# Mutating a nanobody against a Roadblock/LAMTOR2 domain protein

The target was a Roadblock/LAMTOR2 domain-containing protein from Archaeoglobales, and the binder was a 116-residue nanobody (VHH). All structures and binding effects described here were computed, and would need confirming by experiment.

Target sequence: MLSRIYQILSILDDPSLIFIGVFRIDGDPILVRCKDKIILLKIVDWLDGHIKASLDMIVAEELGEIGTKFKDLFVRLVPLSKTLVLVMIANEEMSLYKFEMDISSLRSALS

Starting design: EVQLQASGGGLVQAGGSLRLSCAASRSISEFKAMGWYRQAPGKQRELVASISRGGSTEYPDSVKGRFAISRDNAENTVYLQMNSLKPEDTAVYYCNTELDDFIFFWGQGTQVTVSS

The two are predicted to dock like this:
Amino acid sequence: MLSRIYQILSILDDPSLIFIGVFRIDGDPILVRCKDKIILLKIVDWLDGHIKASLDMIVAEELGEIGTKFKDLFVRLVPLSKTLVLVMIANEEMSLYKFEMDISSLRSALS
Amino acid sequence: EVQLQASGGGLVQAGGSLRLSCAASRSISEFKAMGWYRQAPGKQRELVASISRGGSTEYPDSVKGRFAISRDNAENTVYLQMNSLKPEDTAVYYCNTELDDFIFFWGQGTQVTVSS
């Protein structure tokens, strides 16, 4: 639950992973890690308009997740449950996939 | 677990005052900082006020002198006193907290509407 999400976000200290957060499926942020407060607000604002559309595409195309871009940054959106989505943003696409075992464990605990 | 409950929004005439509250589900003395942000239609979410664990406050020029953030550790609540309200202050107001290591938690927003 939130304590497990907090623990995962606390251990993800990778320089190429600039943003990681859990959002409600309606786009509202719940818990976010980002070292740059200015870019944090820009990302939250951008996601407010894009999470719902991305989730609709995941359902309609039977996808497990979706990747996209925000400016020059790579974005990964991963459904965690019926109500929660994980968002990760990095300078390099491969950085988004370093934490698969942690994400799988989190998804199992929330489902 | 952390939960934040923002309240106190509403409709107010220009020149009026309003006090927002953000109640936390655990001791706010544990948080590195707490803050208020706002988002008007078509605009980015912006900082309105913050207060650190040590009591230091921060305000943008647009609200400095009109808004005051305070906290009550015994009630686990942070307040935003908004005076001399202008139509430009119309927005959804969000409280958040900085837990530790740049981890931020947001509560639900409360609508403030200032009529001319």

Nanobody residues are numbered sequentially along the chain, not by an antibody scheme.

The starting design lay along a target strand. F102 and F104 in its CDR3 loop, and framework residue W106, made backbone hydrogen bonds with target C34, V32 and I30 respectively, the pattern of an extended β-sheet. Binder L99, I103 and F105 covered a patch including target L2, Y6 and L31, while F104 and W106 met target L40. Binder E98 formed a salt bridge with target K37, and framework residues E1, Y37 and Q44 touched target L2, L41 and D45 respectively.

Each variant carried one mutation in the binder and was compared with the parent sequence, meaning the best design up to that point.

## 1. F105W

F105 rested against target L2, I30 and L31. With F105W, predicted binding came out about equal to that of the parent sequence, which was retained. Tryptophan kept L2 and L31 and traded I30 for Y6. The larger ring seemed to fit, but with no net benefit.

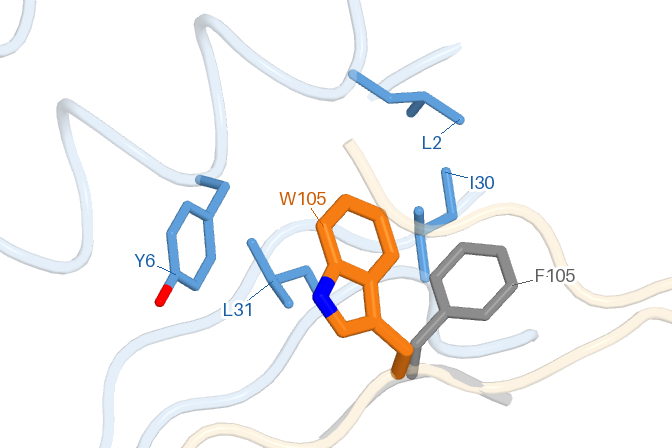
F105W beside target L2, Y6, I30 and L31, with the old side chain gray, the new one orange and target residues blue. Here and below, any dashes link polar atoms that lie close in one sampled model; only those that persist from model to model count as bonds in the text.

## 2. D101L

D101, in CDR3, had no consistent contact with the target. In simulations of the complex, the D101L variant was predicted to bind less favorably than the parent sequence and was dropped. It could not be placed reliably on the target. The position may be exposed to water, which would suit a charged side chain better than a greasy one.

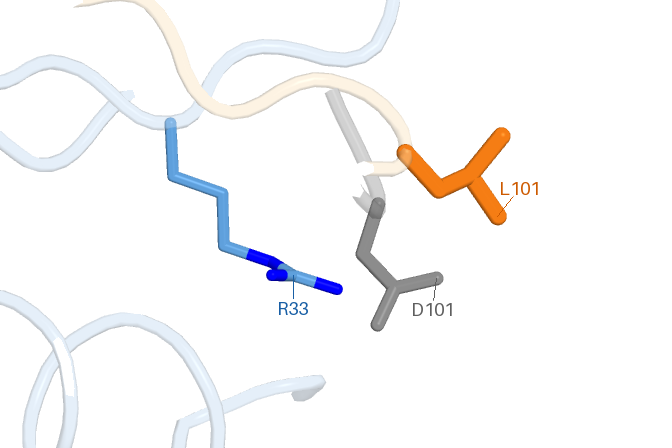
D101L shown with target R33.

## 3. F105L

Leucine replaced the F105 ring that touched target L2, I30 and L31. With F105L installed, the nanobody was predicted to be a superior binder, and this became the parent sequence. L105 kept L2 and L31 but not I30, and binder Q3 gained a contact with L2. A flexible side chain of medium length may have settled against the two target leucines more easily than a ring.

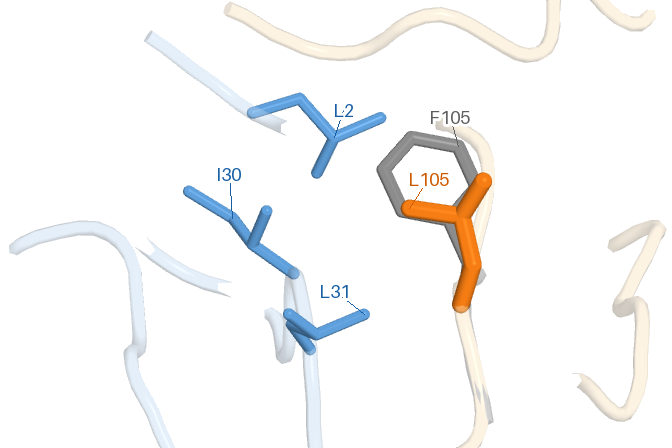
F105L beside target L2, I30 and L31.

## 4. F104R

F104 paired its backbone with target V32 and laid its ring against K37 and L40. With F104R, computed binding came out far weaker than for the parent sequence, and the mutation was discarded. No dependable binding arrangement emerged. Arginine probably suited neither neighbor, bringing a positive charge close to K37 and a polar group against hydrophobic L40.

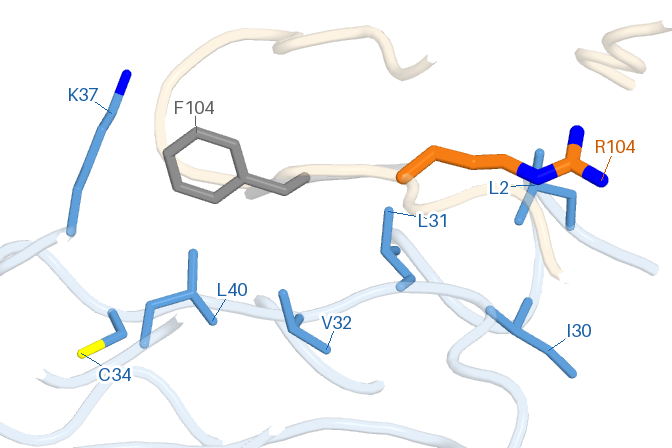
F104R among target L2, I30, L31, V32, C34, K37 and L40.

## 5. L105Q

L105 was in contact with target L2 and L31. In simulations, the L105Q variant was predicted to bind about as favorably as the parent sequence, so leucine stayed. Glutamine touched only L31. Binder E1 took over from Q3 against target L2 and hydrogen-bonded to the backbone of S3, while binder W106 exchanged L41 for V32. These shifts may have offset one another, and the site evidently tolerated a polar tip.

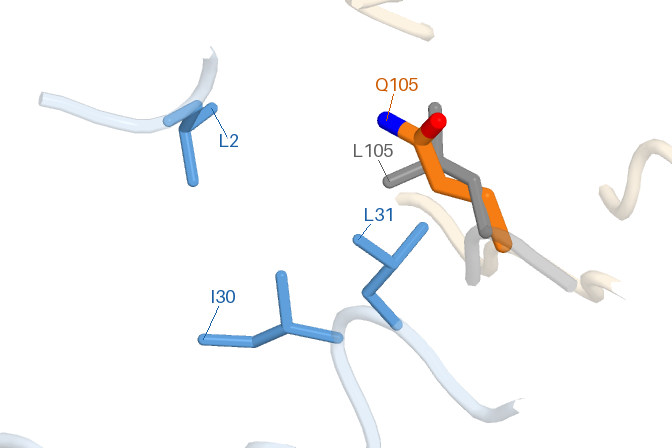
L105Q beside target L2, I30 and L31.

## 6. E98W

E98 supplied the salt bridge to target K37. With E98W installed, the nanobody was predicted to be a far inferior binder, and the parent sequence stood. The modelled complex had no reliable arrangement. Tryptophan could not form the charge pair, and its bulk may have added to the damage.

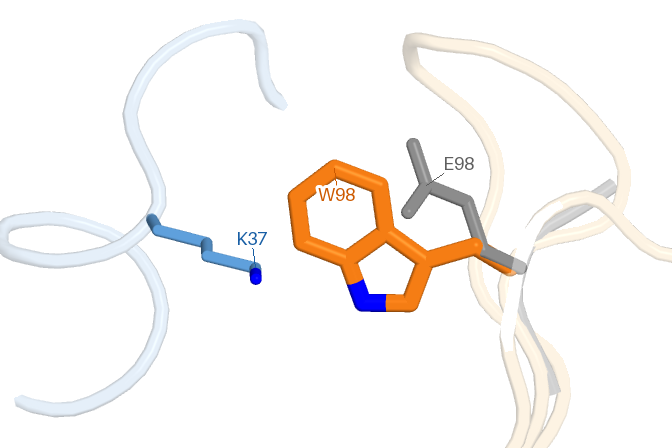
E98W shown with target K37.

## 7. F104M

Methionine replaced F104, which was backbone-bonded to target V32 and touched K37 and L40. With F104M, predicted binding came out weaker than for the parent sequence, so phenylalanine remained. M104 preserved the backbone bond and the L40 contact but lost K37, while binder E1 picked up target L2. Hydrophobicity alone seemed insufficient: a broad ring probably covered both L40 and the hydrocarbon stem of K37 better than a narrow chain could.

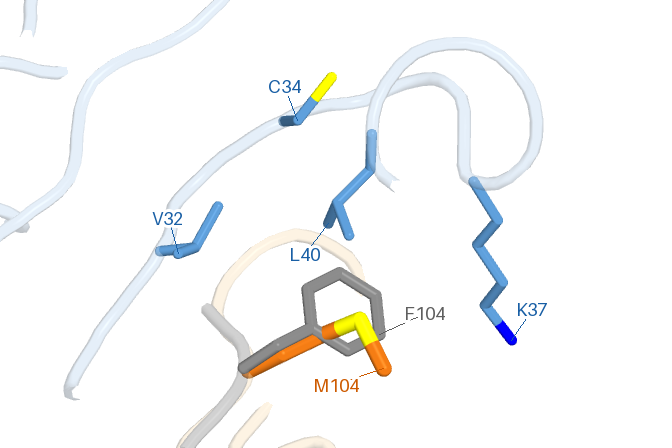
F104M among target V32, C34, K37 and L40.

## 8. F102Y

F102 made a backbone hydrogen bond with target C34 and leaned on K35. In simulations, the F102Y variant was predicted to bind more favorably than the parent sequence and took its place. Tyrosine kept both interactions. Next door, binder I103 gained target L9 and lost L31, and binder Q3 left target L2. The added hydroxyl may have suited the polar surroundings of K35, although no new hydrogen bond appeared to support that idea.

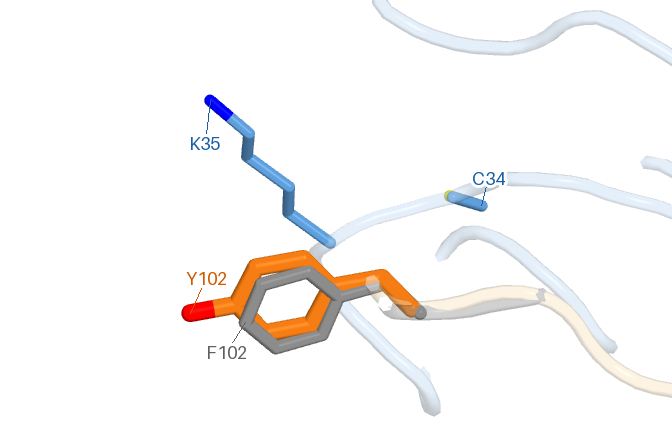
F102Y beside target C34 and K35.

## 9. L99N

L99 sat against target Y6. With L99N installed, the nanobody was predicted to be a far superior binder, and it became the parent sequence, now carrying F105L, F102Y and L99N. Asparagine only grazed Y6, so added contact did not explain the gain. A compact polar residue may have relieved crowding or favored the loop shape needed for strand pairing.

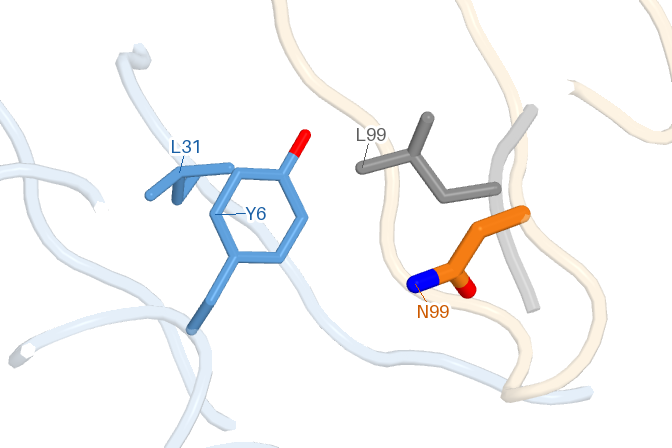
L99N beside target Y6 and L31.

## 10. L105T

In this parent sequence, L105 touched only target L31. With L105T, computed binding came out far weaker, and leucine was kept. Threonine still met L31, but binder E1 lost its hydrogen bonds to the backbone of target M1 and L2. New contacts from binder E1 to S3 and Q3 to L2, and a hydrogen bond from N99 to Y6, did not compensate. Polarity alone was an unlikely cause, since glutamine had been tolerated in an earlier parent. Threonine's short side chain, branched next to the backbone, may have fitted poorly.

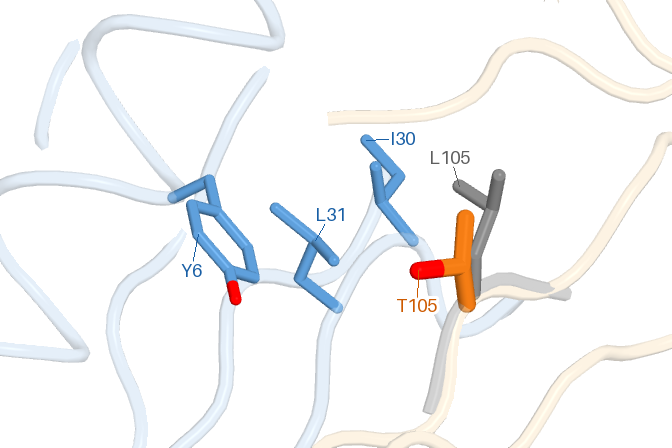
L105T beside target Y6, I30 and L31.

## 11. N99W

N99 made only glancing contact with target Y6. In simulations, the N99W variant was predicted to bind far less favorably than the parent sequence and was set aside. Yet tryptophan reached target L2, Y6 and L31, binder D100 touched and hydrogen-bonded to Y6, and I103 regained L31. The richer contacts did not account for the result. As with leucine, a bulkier hydrophobic residue here may have crowded the interface or strained the loop.

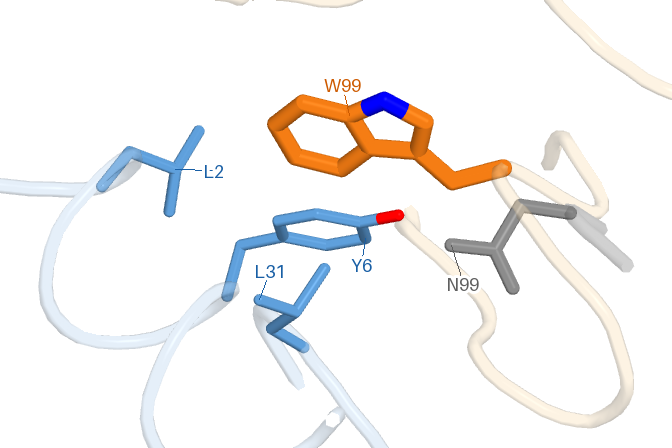
N99W among target L2, Y6 and L31.

## 12. D101K

By this stage, the backbone of D101 was hydrogen-bonded to target R33. With D101K installed, the nanobody was predicted to be a roughly equivalent binder, and aspartate stayed. Lysine kept that bond, lay against target S10 and hydrogen-bonded to its backbone. Since reversing the charge mattered little while leucine had hurt, the position seemed to need a water-friendly residue more than a particular charge.

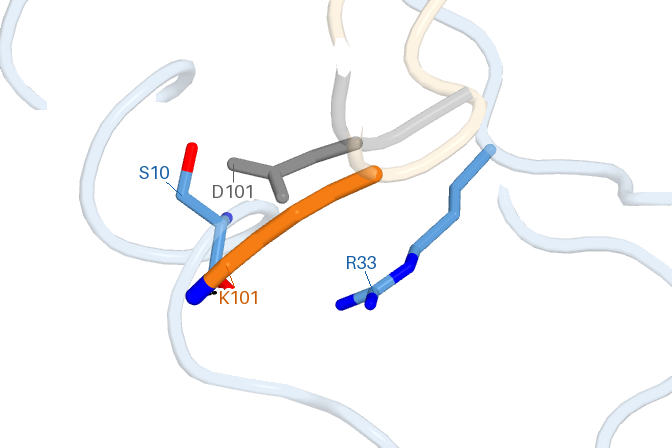
D101K beside target S10 and R33.

## 13. Y102G

Y102 paired with the backbone of target C34 and rested on K35. With Y102G, predicted binding came out weaker than for the parent sequence, which was retained. Glycine merely brushed V32, R33 and C34, losing both the backbone bond and the K35 contact. Its flexibility probably loosened this end of the paired strand.

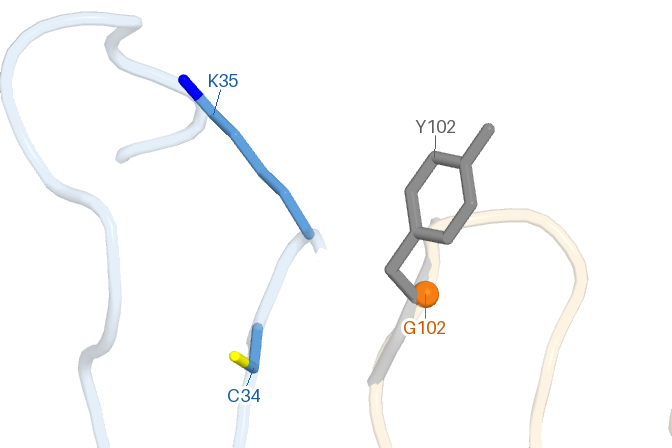
Y102G beside target C34 and K35.

## 14. E98Q

Glutamine replaced E98, the salt-bridge partner of target K37. In simulations, the E98Q variant was predicted to bind less favorably than the parent sequence and was not kept. Q98 held no lasting contact with the target. Because glutamine is close to glutamate in size and shape, this pointed to the negative charge as the useful feature, consistent with the tryptophan result.

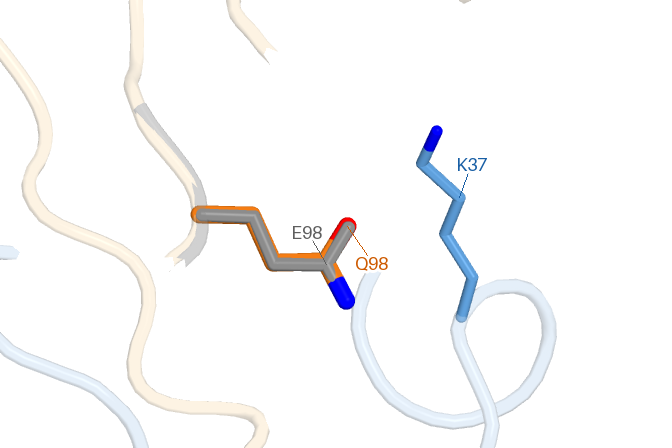
E98Q shown with target K37.

## 15. Y102D

Aspartate replaced Y102, which was backbone-bonded to target C34 and touched K35. With Y102D installed, the nanobody was predicted to be a roughly equivalent binder, so tyrosine remained. D102 preserved both interactions, showing that a ring was not required in the model. A negative charge near K35 may have made up for the smaller surface, though no salt bridge was seen.

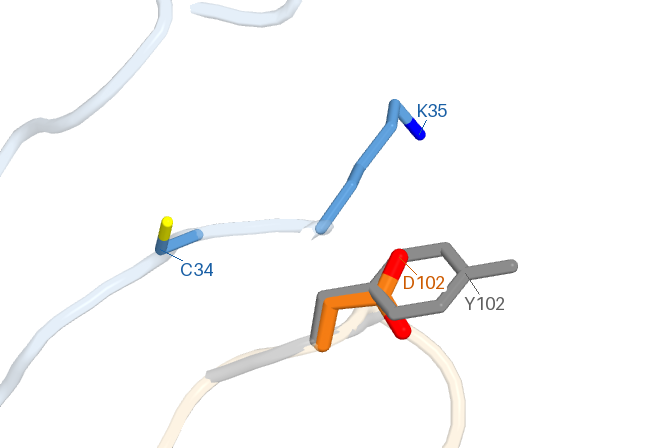
Y102D beside target C34 and K35.

## 16. Y102L

Y102, with its bond to target C34 and contact with K35, was next changed to leucine. With Y102L, computed binding came out weaker than for the parent sequence, and the mutation was dropped. Leucine kept the same two interactions, so the contacts left the loss unexplained. Like phenylalanine, it lacked the side-chain oxygen that tyrosine and aspartate could offer near the lysine.

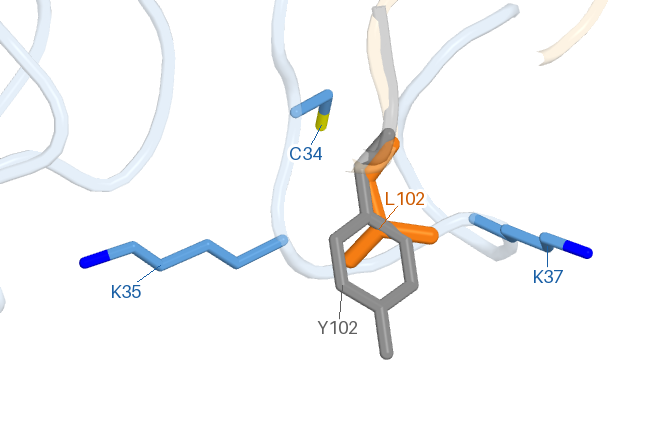
Y102L beside target C34, K35 and K37.

## 17. Y102V

Valine replaced Y102 at its place against target C34 and K35. In simulations, the Y102V variant was predicted to bind less favorably than the parent sequence, which stayed unchanged. V102 lost the backbone bond and only skimmed V32, R33, C34 and K35. Although valine generally favors strands, a short nonpolar side chain seemed a poor match for this spot.

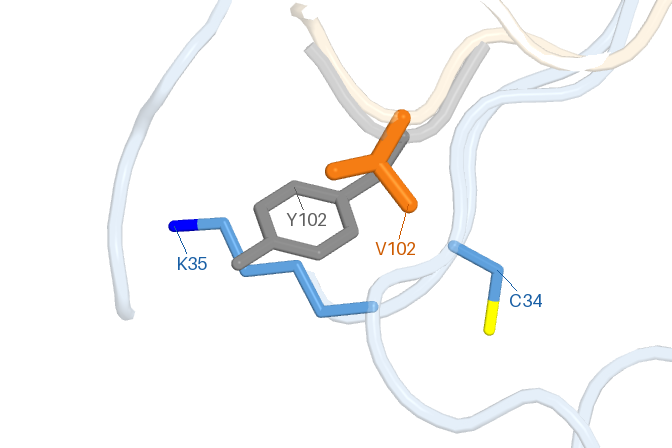
Y102V beside target C34 and K35.

## The final design

The best design was variant 9, combining F105L, F102Y and L99N. It was predicted to bind far better than the starting design, and its interface was modelled with confidence.

Final sequence: EVQLQASGGGLVQAGGSLRLSCAASRSISEFKAMGWYRQAPGKQRELVASISRGGSTEYPDSVKGRFAISRDNAENTVYLQMNSLKPEDTAVYYCNTENDDYIFLWGQGTQVTVSS

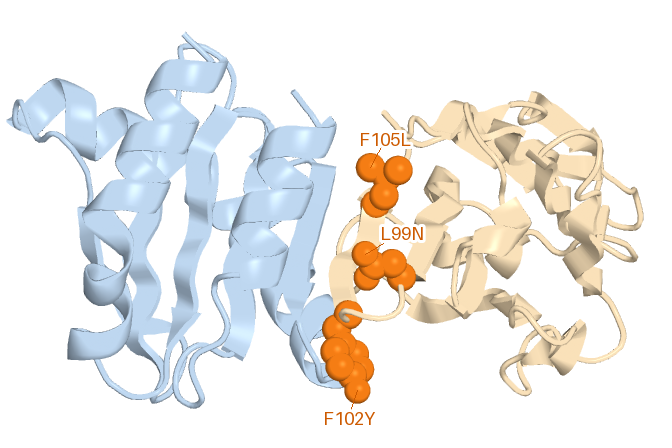
The whole final complex, with the target pale blue, the binder pale orange and side chains that differ from the start as orange spheres.

## What this target wants from a binder

The predictions favored a binder that paired its backbone, at positions 102, 104 and 106, with target C34, V32 and I30. Around that pairing, binder I103 covered target Y6, L9, S10 and R33, W106 met P29 and L41, and E1 hydrogen-bonded to the backbone of the target's first three residues. Those three binder positions were never mutated, so their preferences remained untested.

Near target K37, the predictions favored glutamate at binder position 98 for the salt bridge and phenylalanine at 104, spanning K37 and L40. At 102, beside target K35, they favored tyrosine or aspartate over nonpolar residues or glycine. Position 105 did well with leucine or glutamine against target L31, position 99 with a compact polar asparagine, and position 101 with either charge.

The changes to avoid, by these predictions, were removing the charge at 98, replacing the ring at 104 with arginine or methionine, and placing bulky hydrophobic residues at 99, leucine at 101 or threonine at 105. More contact was not a dependable guide: at position 99, the residue that touched the target least gave the best predicted binding.